Our target was a 2OG-Fe(II) oxygenase from Kyanoviridae: MFSERIFSIGISKFKLNGLDNETLCEQVRYFATNPNNRSYGERDIGLSNPHLKLLTDTILEQSQKITNSILANPNVKVTCFPKRIWGNYNLNGDICIPHVHRDSFLSAVYYPKASEDSRLHFQSPFTDALLSHIPISTSETYDEFNSAYHQIHVETGMLVIFPANLLHFVPPTPGERYSIVYDIGVSHEHV

We started from this minibinder: MNPRFFVMVGPPPGNRALVILFDKKKHIVVRHTYVQHYPGEPEEEYQERIQEAVEEFERWADAQ

Modelled complex:
């Protein structure tokens, strides 16, 4: 018997070289310890931060390539831009609760430092279709048919780009983890 | 609660909270549920129903 598989979602993973990870970690720590910093809003580590310029340029280049592969129309110019940039400094046992990034097209996360066993977890957007009458699988050998959840290992120097409305979370993990997060928007204009 | 497990709560898009039970040894989600916020339901009562779901997962974890 052959089953046709329909609909998929993509996560892009990159290993970046040539970035000054020590300086990036210092920037994350500085903003995370500033009592007046609102890292999710108007006060972020920012587009005007010269320490992030190479990282930002790299992320926008890859985001543009991903977007062009999805949203091709010869009568429309599609442009990626960073909406928000912030940092997370996580210590042993810290979590990131399940969430999405509303009003954005892509999310990008760079890890200037990640402890061993650091992971990023995702929930399938098809959970209701998969689980409405069948219990979630607890198998350690998941595939696209039997799992509502997916995880990836993350490591120092890794960039992950994924759809902004894809639910994700970070369970308690030993050690330190630094991340720089981008909400990536898209704009379009007829040409 | 059995330290192998961890309960997480997050607000997915919509009027429902996601409650998950995570197995730290296997690195998988082993249970999940949604707690729907009913129209007109006081926030305090909604939070109590979320806490009830959390405690049910904690009892399940303790039985493992």
């Amino acid at each position: 018997m052959f089953s046709e598989r329909i609909f998929s979602i993509g996560i892009s993973k990159f290993k970046l070289n040539g970035l000054d990870n020590e300086t990036l970690c210092e920037q994350v720590r500085y903003f995370a310890t500033n009592p007046n910093n609102r890292s999710y809003g108007e006060r972020d580590i920012g587009l005007s931060n010269p320490h992030l310029k190479l990282l930002t340029d790299t992320i926008l280049e890859q985001s543009q390539k991903i977007t062009n592969s999805i949203l091709a129309n010869p009568n429309v110019k599609v442009t990626c831009f960073p909406k928000r940039i912030w940092g997370n400094y996580n210590l042993n046992g810290d979590i990131c609760i399940p969430h999405v990034h509303r009003d954005s097209f892509l999310s990008a996360v760079y890890y200037p430092k990640a402890s061993e066993d650091s992971r990023l977890h995702f929930q399938s957007p098809f959970t209701d279709a998969l689980l409405s009458h069948i219990p979630i699988s607890t198998s350690e050998t998941y595939d696209e048919f039997n799992s509502a959840y997916h995880q990836i290992h993350v490591e120092t120097g890794m960039l992950v780009i994924f759809p902004a409305n894809l639910l994700h979370f970070v369970p308690p993990t030993p050690g330190e983890r630094y991340s720089i997060v981008y909400d990536i928007g898209v704009s379009h204009e007829h040409v | 609660m059995n330290p192998r497990f961890f309960v997480m709560v997050g607000p997915p898009p919509g009027n429902r909270a996601l409650v998950i039970l995570f197995d730290k040894k296997k690195h998988i989600v082993v249970r999940h549920t949604y707690v729907q916020h009913y129209p007109g339901e006081p926030e305090e009562e909604y939070q109590e129903r979320i806490q009830e779901a959390v405690e049910e997962f904690e009892r399940w974890a303790d039985a493992q």

Every structure and binding effect here was computed, so take each as a plausible guess rather than a measurement.

## Mutant 1: R16E+L18A+F22M

The predicted effect of R16E+L18A+F22M on binding was severely detrimental. In the starting binder, R16 formed a salt bridge with target D128, L18 lay against target P98 and L167, and F22 against target H121 and P171. The mutant could not be placed reliably. Facing an acid with another acid while trimming hydrophobic contacts plausibly cost too much, and the start remained the running best.

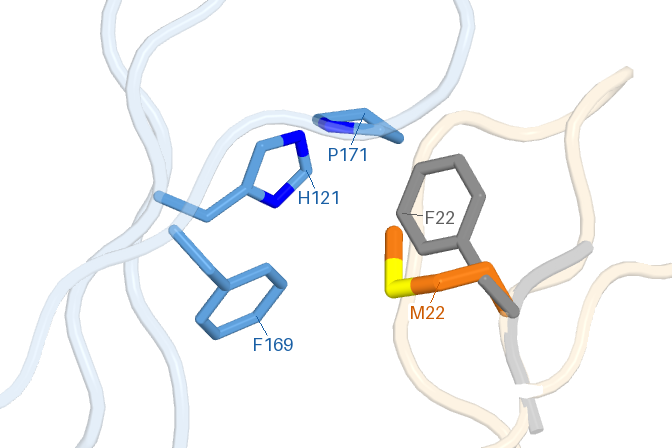
F22M beside target H121, F169 and P171, with the old side chain gray, the new one orange and target residues blue. Throughout, dashed lines are the polar contacts of just the one model drawn; some don't hold up in repeat predictions, and the text doesn't count them.

## Mutant 2: M8F+G10N+Y34A

M8F+G10N+Y34A versus the running best: predicted to be far weaker. On the binder's first strand, M8 had nestled among target I95, P98, F169 and P171, while G10 grazed P98. On the third, Y34 had hydrogen-bonded to target Q123. No convincing complex emerged, so crowding and a lost hydrogen bond were only suspects.

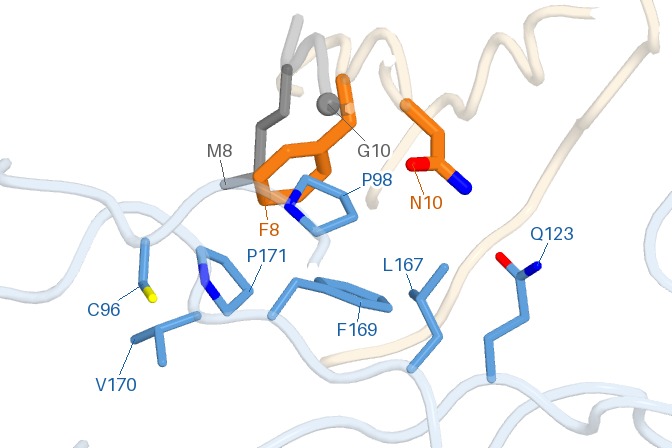
M8F and G10N near target P98, L167, F169 and P171.

## Mutant 3: V9F+F22S+K26T

V9F+F22S+K26T was flagged in the prediction as probably looser than the running best. Serine gave up F22's contacts with target H121 and P171, my likeliest explanation. But notice that T26 also lost a light touch on target E140, and binder H27 traded its backbone hydrogen bond to target Q151 for packing. Position 9 stayed peripheral.

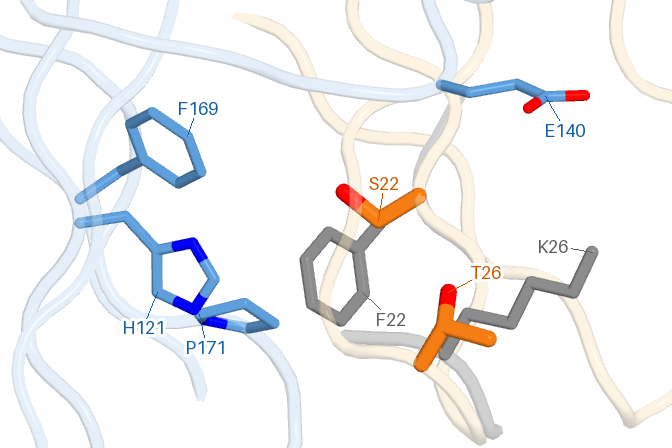
F22S and K26T with target H121, E140, F169 and P171.

## Mutant 4: M8D+P12M+F22E

Predicted affinity for M8D+P12M+F22E went down sharply, with no dependable binding arrangement. P12 had only skimmed target L167, but M8 and F22 both leaned on target P171. Burying carboxylates against such nonpolar surface means stripping away their water, which probably hurt.

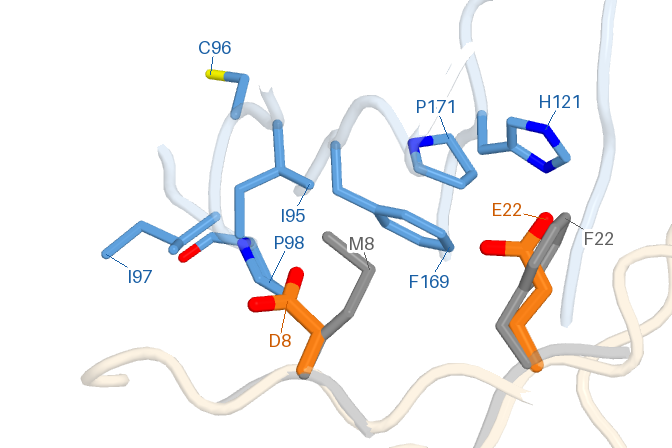
M8D and F22E, overlaid on the earlier pose, with target I95, P98, H121, F169 and P171.

## Mutant 5: F6Y+P12V+F22Y

F6Y+P12V+F22Y against the target: computed to be favorable. Both tyrosines preserved the old ring contacts, Y6 with target I95 and P172, Y22 with target H121 and P171. V12 settled against target L167, which proline had only brushed. Valine also suits a strand better, though no edit was tested alone. All three were carried into the new running best.

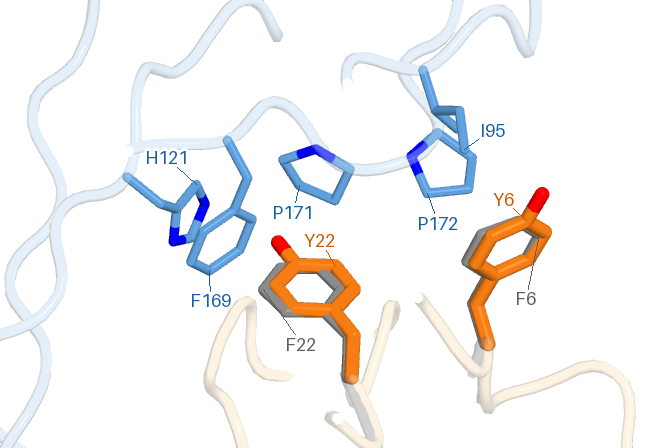
F22Y and F6Y with target I95, H121, P171 and P172.

## Mutant 6: I28R+H32Q+E41M

Once I28R+H32Q+E41M was introduced, the modelled binder became neither appreciably tighter nor weaker. On the third strand, R28 gained a hydrogen bond to target Y142. Q32 kept histidine's contacts with target Y149 and added target Q123 and I136, while loop position 41 stayed out of contact. New hydrogen bonds may merely repay the cost of displacing water. These edits were not kept.

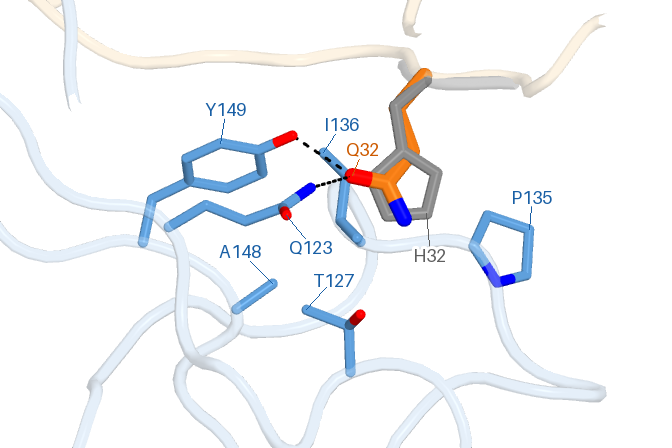
H32Q among target Q123, I136 and Y149.

## Mutant 7: M8V+G10M+H27L

The computed effect of M8V+G10M+H27L was strongly detrimental, leaving no trustworthy placement. Valine lacked M8's reach into the hydrophobic patch, and methionine added bulk where G10 skirted target I97 and P98. Leucine also lacked the polar ring of H27, which had hydrogen-bonded to target R119. Any of these could have mattered.

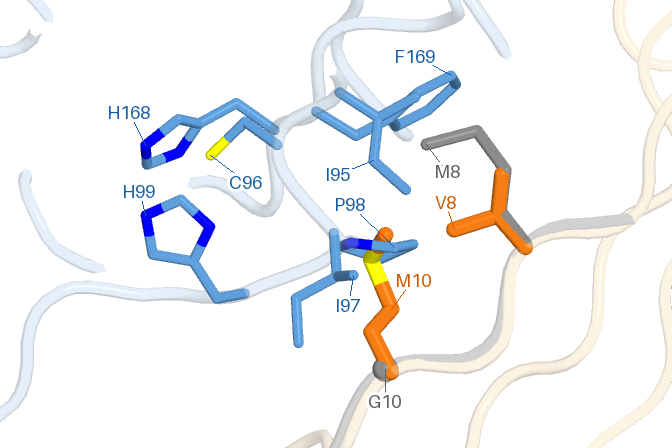
M8V and G10M, overlaid on the earlier pose, with target I95, I97, P98 and F169.

## Mutant 8: Y6H+V9F+L18Y

Y6H+V9F+L18Y versus the running best: much weaker, by prediction. Yet Y18 kept leucine's partners and added hydrogen bonds to target Q123 and Y149. H6 held target P172 but lost I95, and F9 remained marginal. Losing I95 may have contributed, but the contacts did not explain so large a drop.

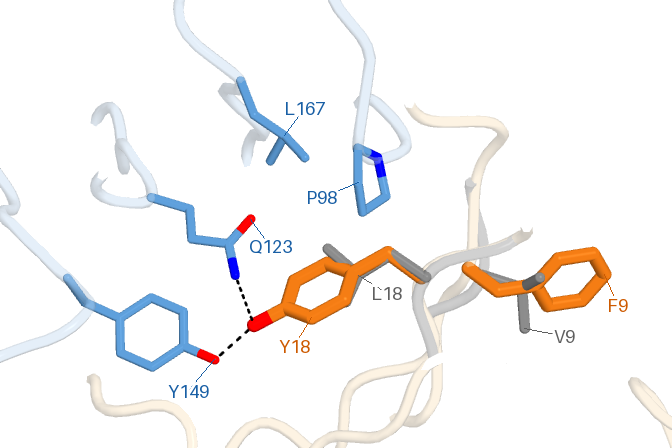
L18Y and V9F with target P98, Q123, Y149 and L167.

## Mutant 9: L18I+I20T+H32N

The prediction flagged L18I+I20T+H32N as probably far looser. On the second strand, I18 lost target L167 and T20 lost target F169. N32 still hydrogen-bonded to target Y149 but no longer rested against it, and binder M8 slipped off target P171. I read this as packing thinning out in several places at once.

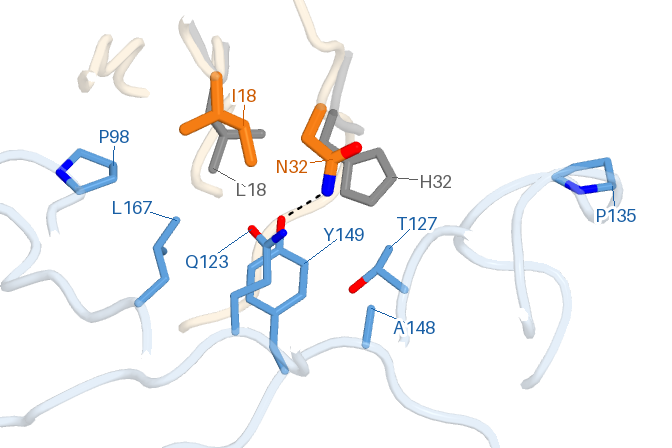
H32N and L18I with target P98, Y149 and L167.

## Mutant 10: V9N+L18F+K26P

Predicted affinity for V9N+L18F+K26P fell steeply, and the binder's position became uncertain. Proline removed the charge behind K26's salt bridge to target E140 and may have strained that loop. Phenylalanine may have fitted poorly in L18's place beside target P98 and L167. V9 had made only glancing contact.

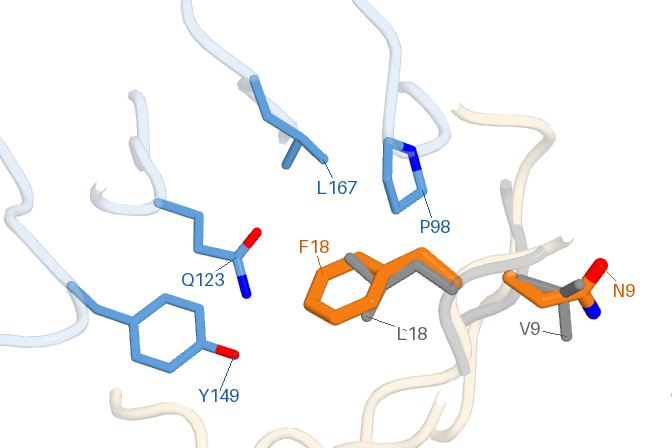
L18F and V9N near target P98, Q123, Y149 and L167.

## Mutant 11: P13A+K24I+V30A

P13A+K24I+V30A against the target: essentially no predicted effect. In the binder's loops, A13 let go of target V100 and I24 eased away from target P172. A30 lacked valine's backbone hydrogen bond to target S137. These contacts therefore looked dispensable, but the running best stayed unchanged.

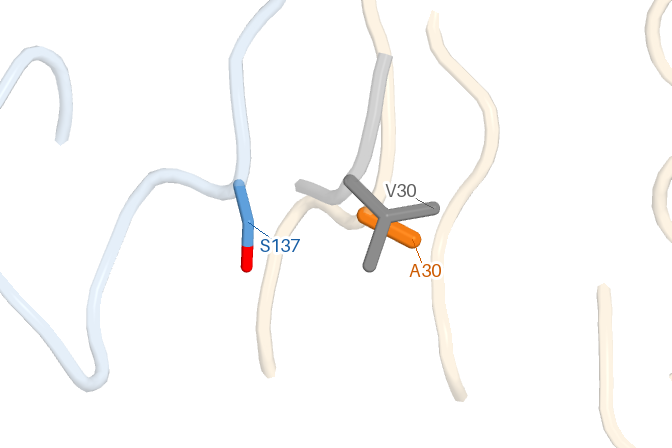
V30A beside target S137.

## Mutant 12: P11M+K24L+I28R

With P11M+K24L+I28R introduced, the binder was predicted to become tighter. R28 lay against target Y142, which isoleucine had only grazed, and L24 maintained lysine's contact with target P172. M11 scarcely met the target, though removing proline may have relaxed its strand, and binder Y22 gained target F169. Remember that I28R also appeared in a neutral mutant, so we cannot credit it alone. All three edits joined the running best.

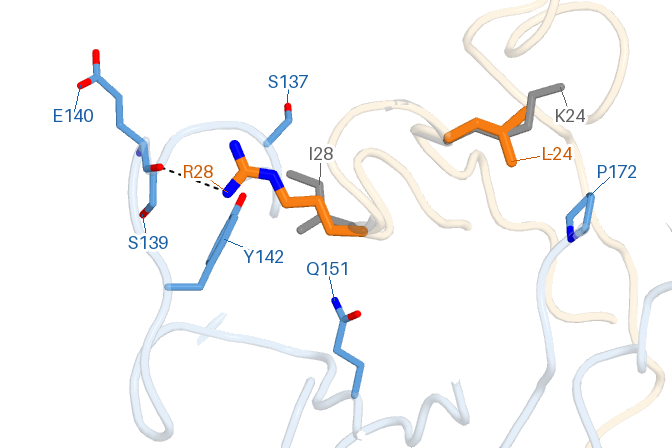
I28R and K24L with target E140, Y142, Q151 and P172.

## Mutant 13: M8T+R28I+V29L

The modelled effect of M8T+R28I+V29L was heavily detrimental, with no credible complex to inspect. M8 and V29 had both touched target F169, so shortening one and lengthening the other may have spoiled their shared fit. R28I also removed the arginine lying against target Y142.

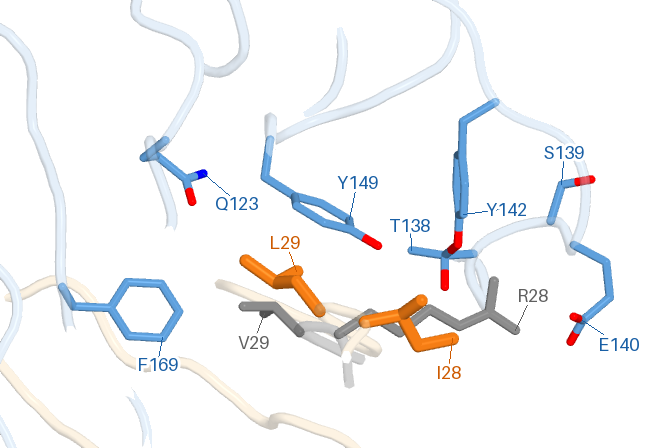
V29L and R28I with target Y142, Y149 and F169.

## Mutant 14: L18F+I20L+Y22R

L18F+I20L+Y22R versus the running best: expected to be far weaker. These second-strand residues had together covered target P98, L167, F169 and P171, with Y22 also hydrogen-bonding to target H121. The mutant found no reliable seat, perhaps because this nonpolar surface tolerated neither the new shapes nor a charge.

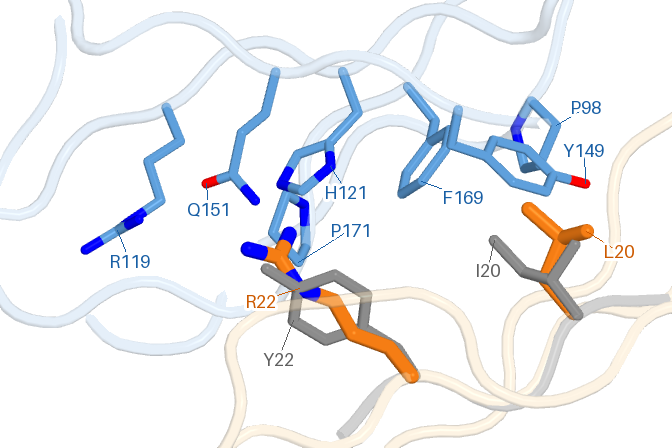
Y22R and I20L, overlaid on the earlier pose, with target P98, H121, F169 and P171.

## Mutant 15: Y6I+L24K+V29F

Y6I+L24K+V29F was flagged by the calculation as probably much looser. I6 and K24 retained their predecessors' partners, and F29 added target Q123 and A148 to valine's Y149 and F169. However, binder H32 lost its hold on target Y149, and M8 lost target P171. The larger ring seemed to gain contacts at its neighbors' expense.

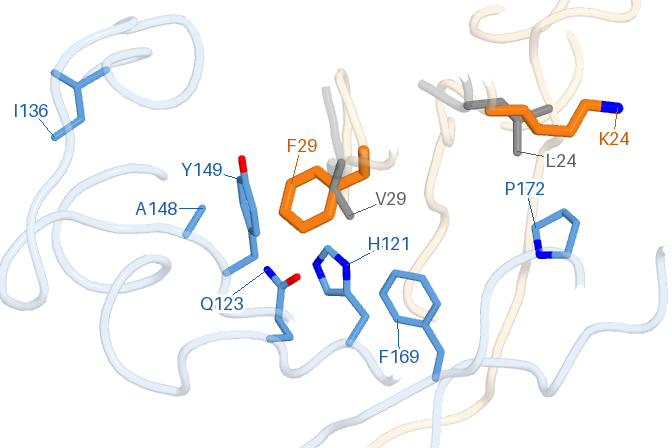
V29F and L24K with target Q123, Y149, F169 and P172.

## What the predictions favored

The overall best was mutant 12, carrying F6Y+P11M+P12V+F22Y+K24L+I28R and predicted to bind far better than the start: MNPRFYVMVGMVPGNRALVILYDLKKHRVVRHTYVQHYPGEPEEEYQERIQEAVEEFERWADAQ

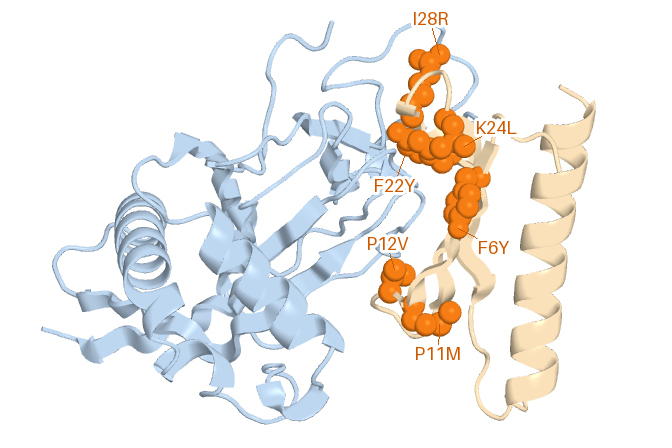
The final complex, with the target pale blue, the binder pale orange and side chains changed from the start as orange spheres.

So what did this target want? The predictions favored a closely fitted hydrophobic sheet over target P98, L167, F169 and P171. On the binder, that meant flexible methionine at 8, leucine at 18, isoleucine at 20, an aromatic ring at 22 and compact valine at 29. Around these, binder H27, H32 and Y34 hydrogen-bonded to target Q151, Y149 and Q123, respectively.

The predicted gains preserved that center while bringing tyrosines at 6 and 22, replacements for the prolines at 11 and 12, leucine at 24 and arginine at 28. Because edits always came in groups, individual preferences remained inferences. Still, the predictions argued against putting charges in the center, shrinking its side chains, or adding bulk at 10, 18 or 29, even when that bulk made new contacts.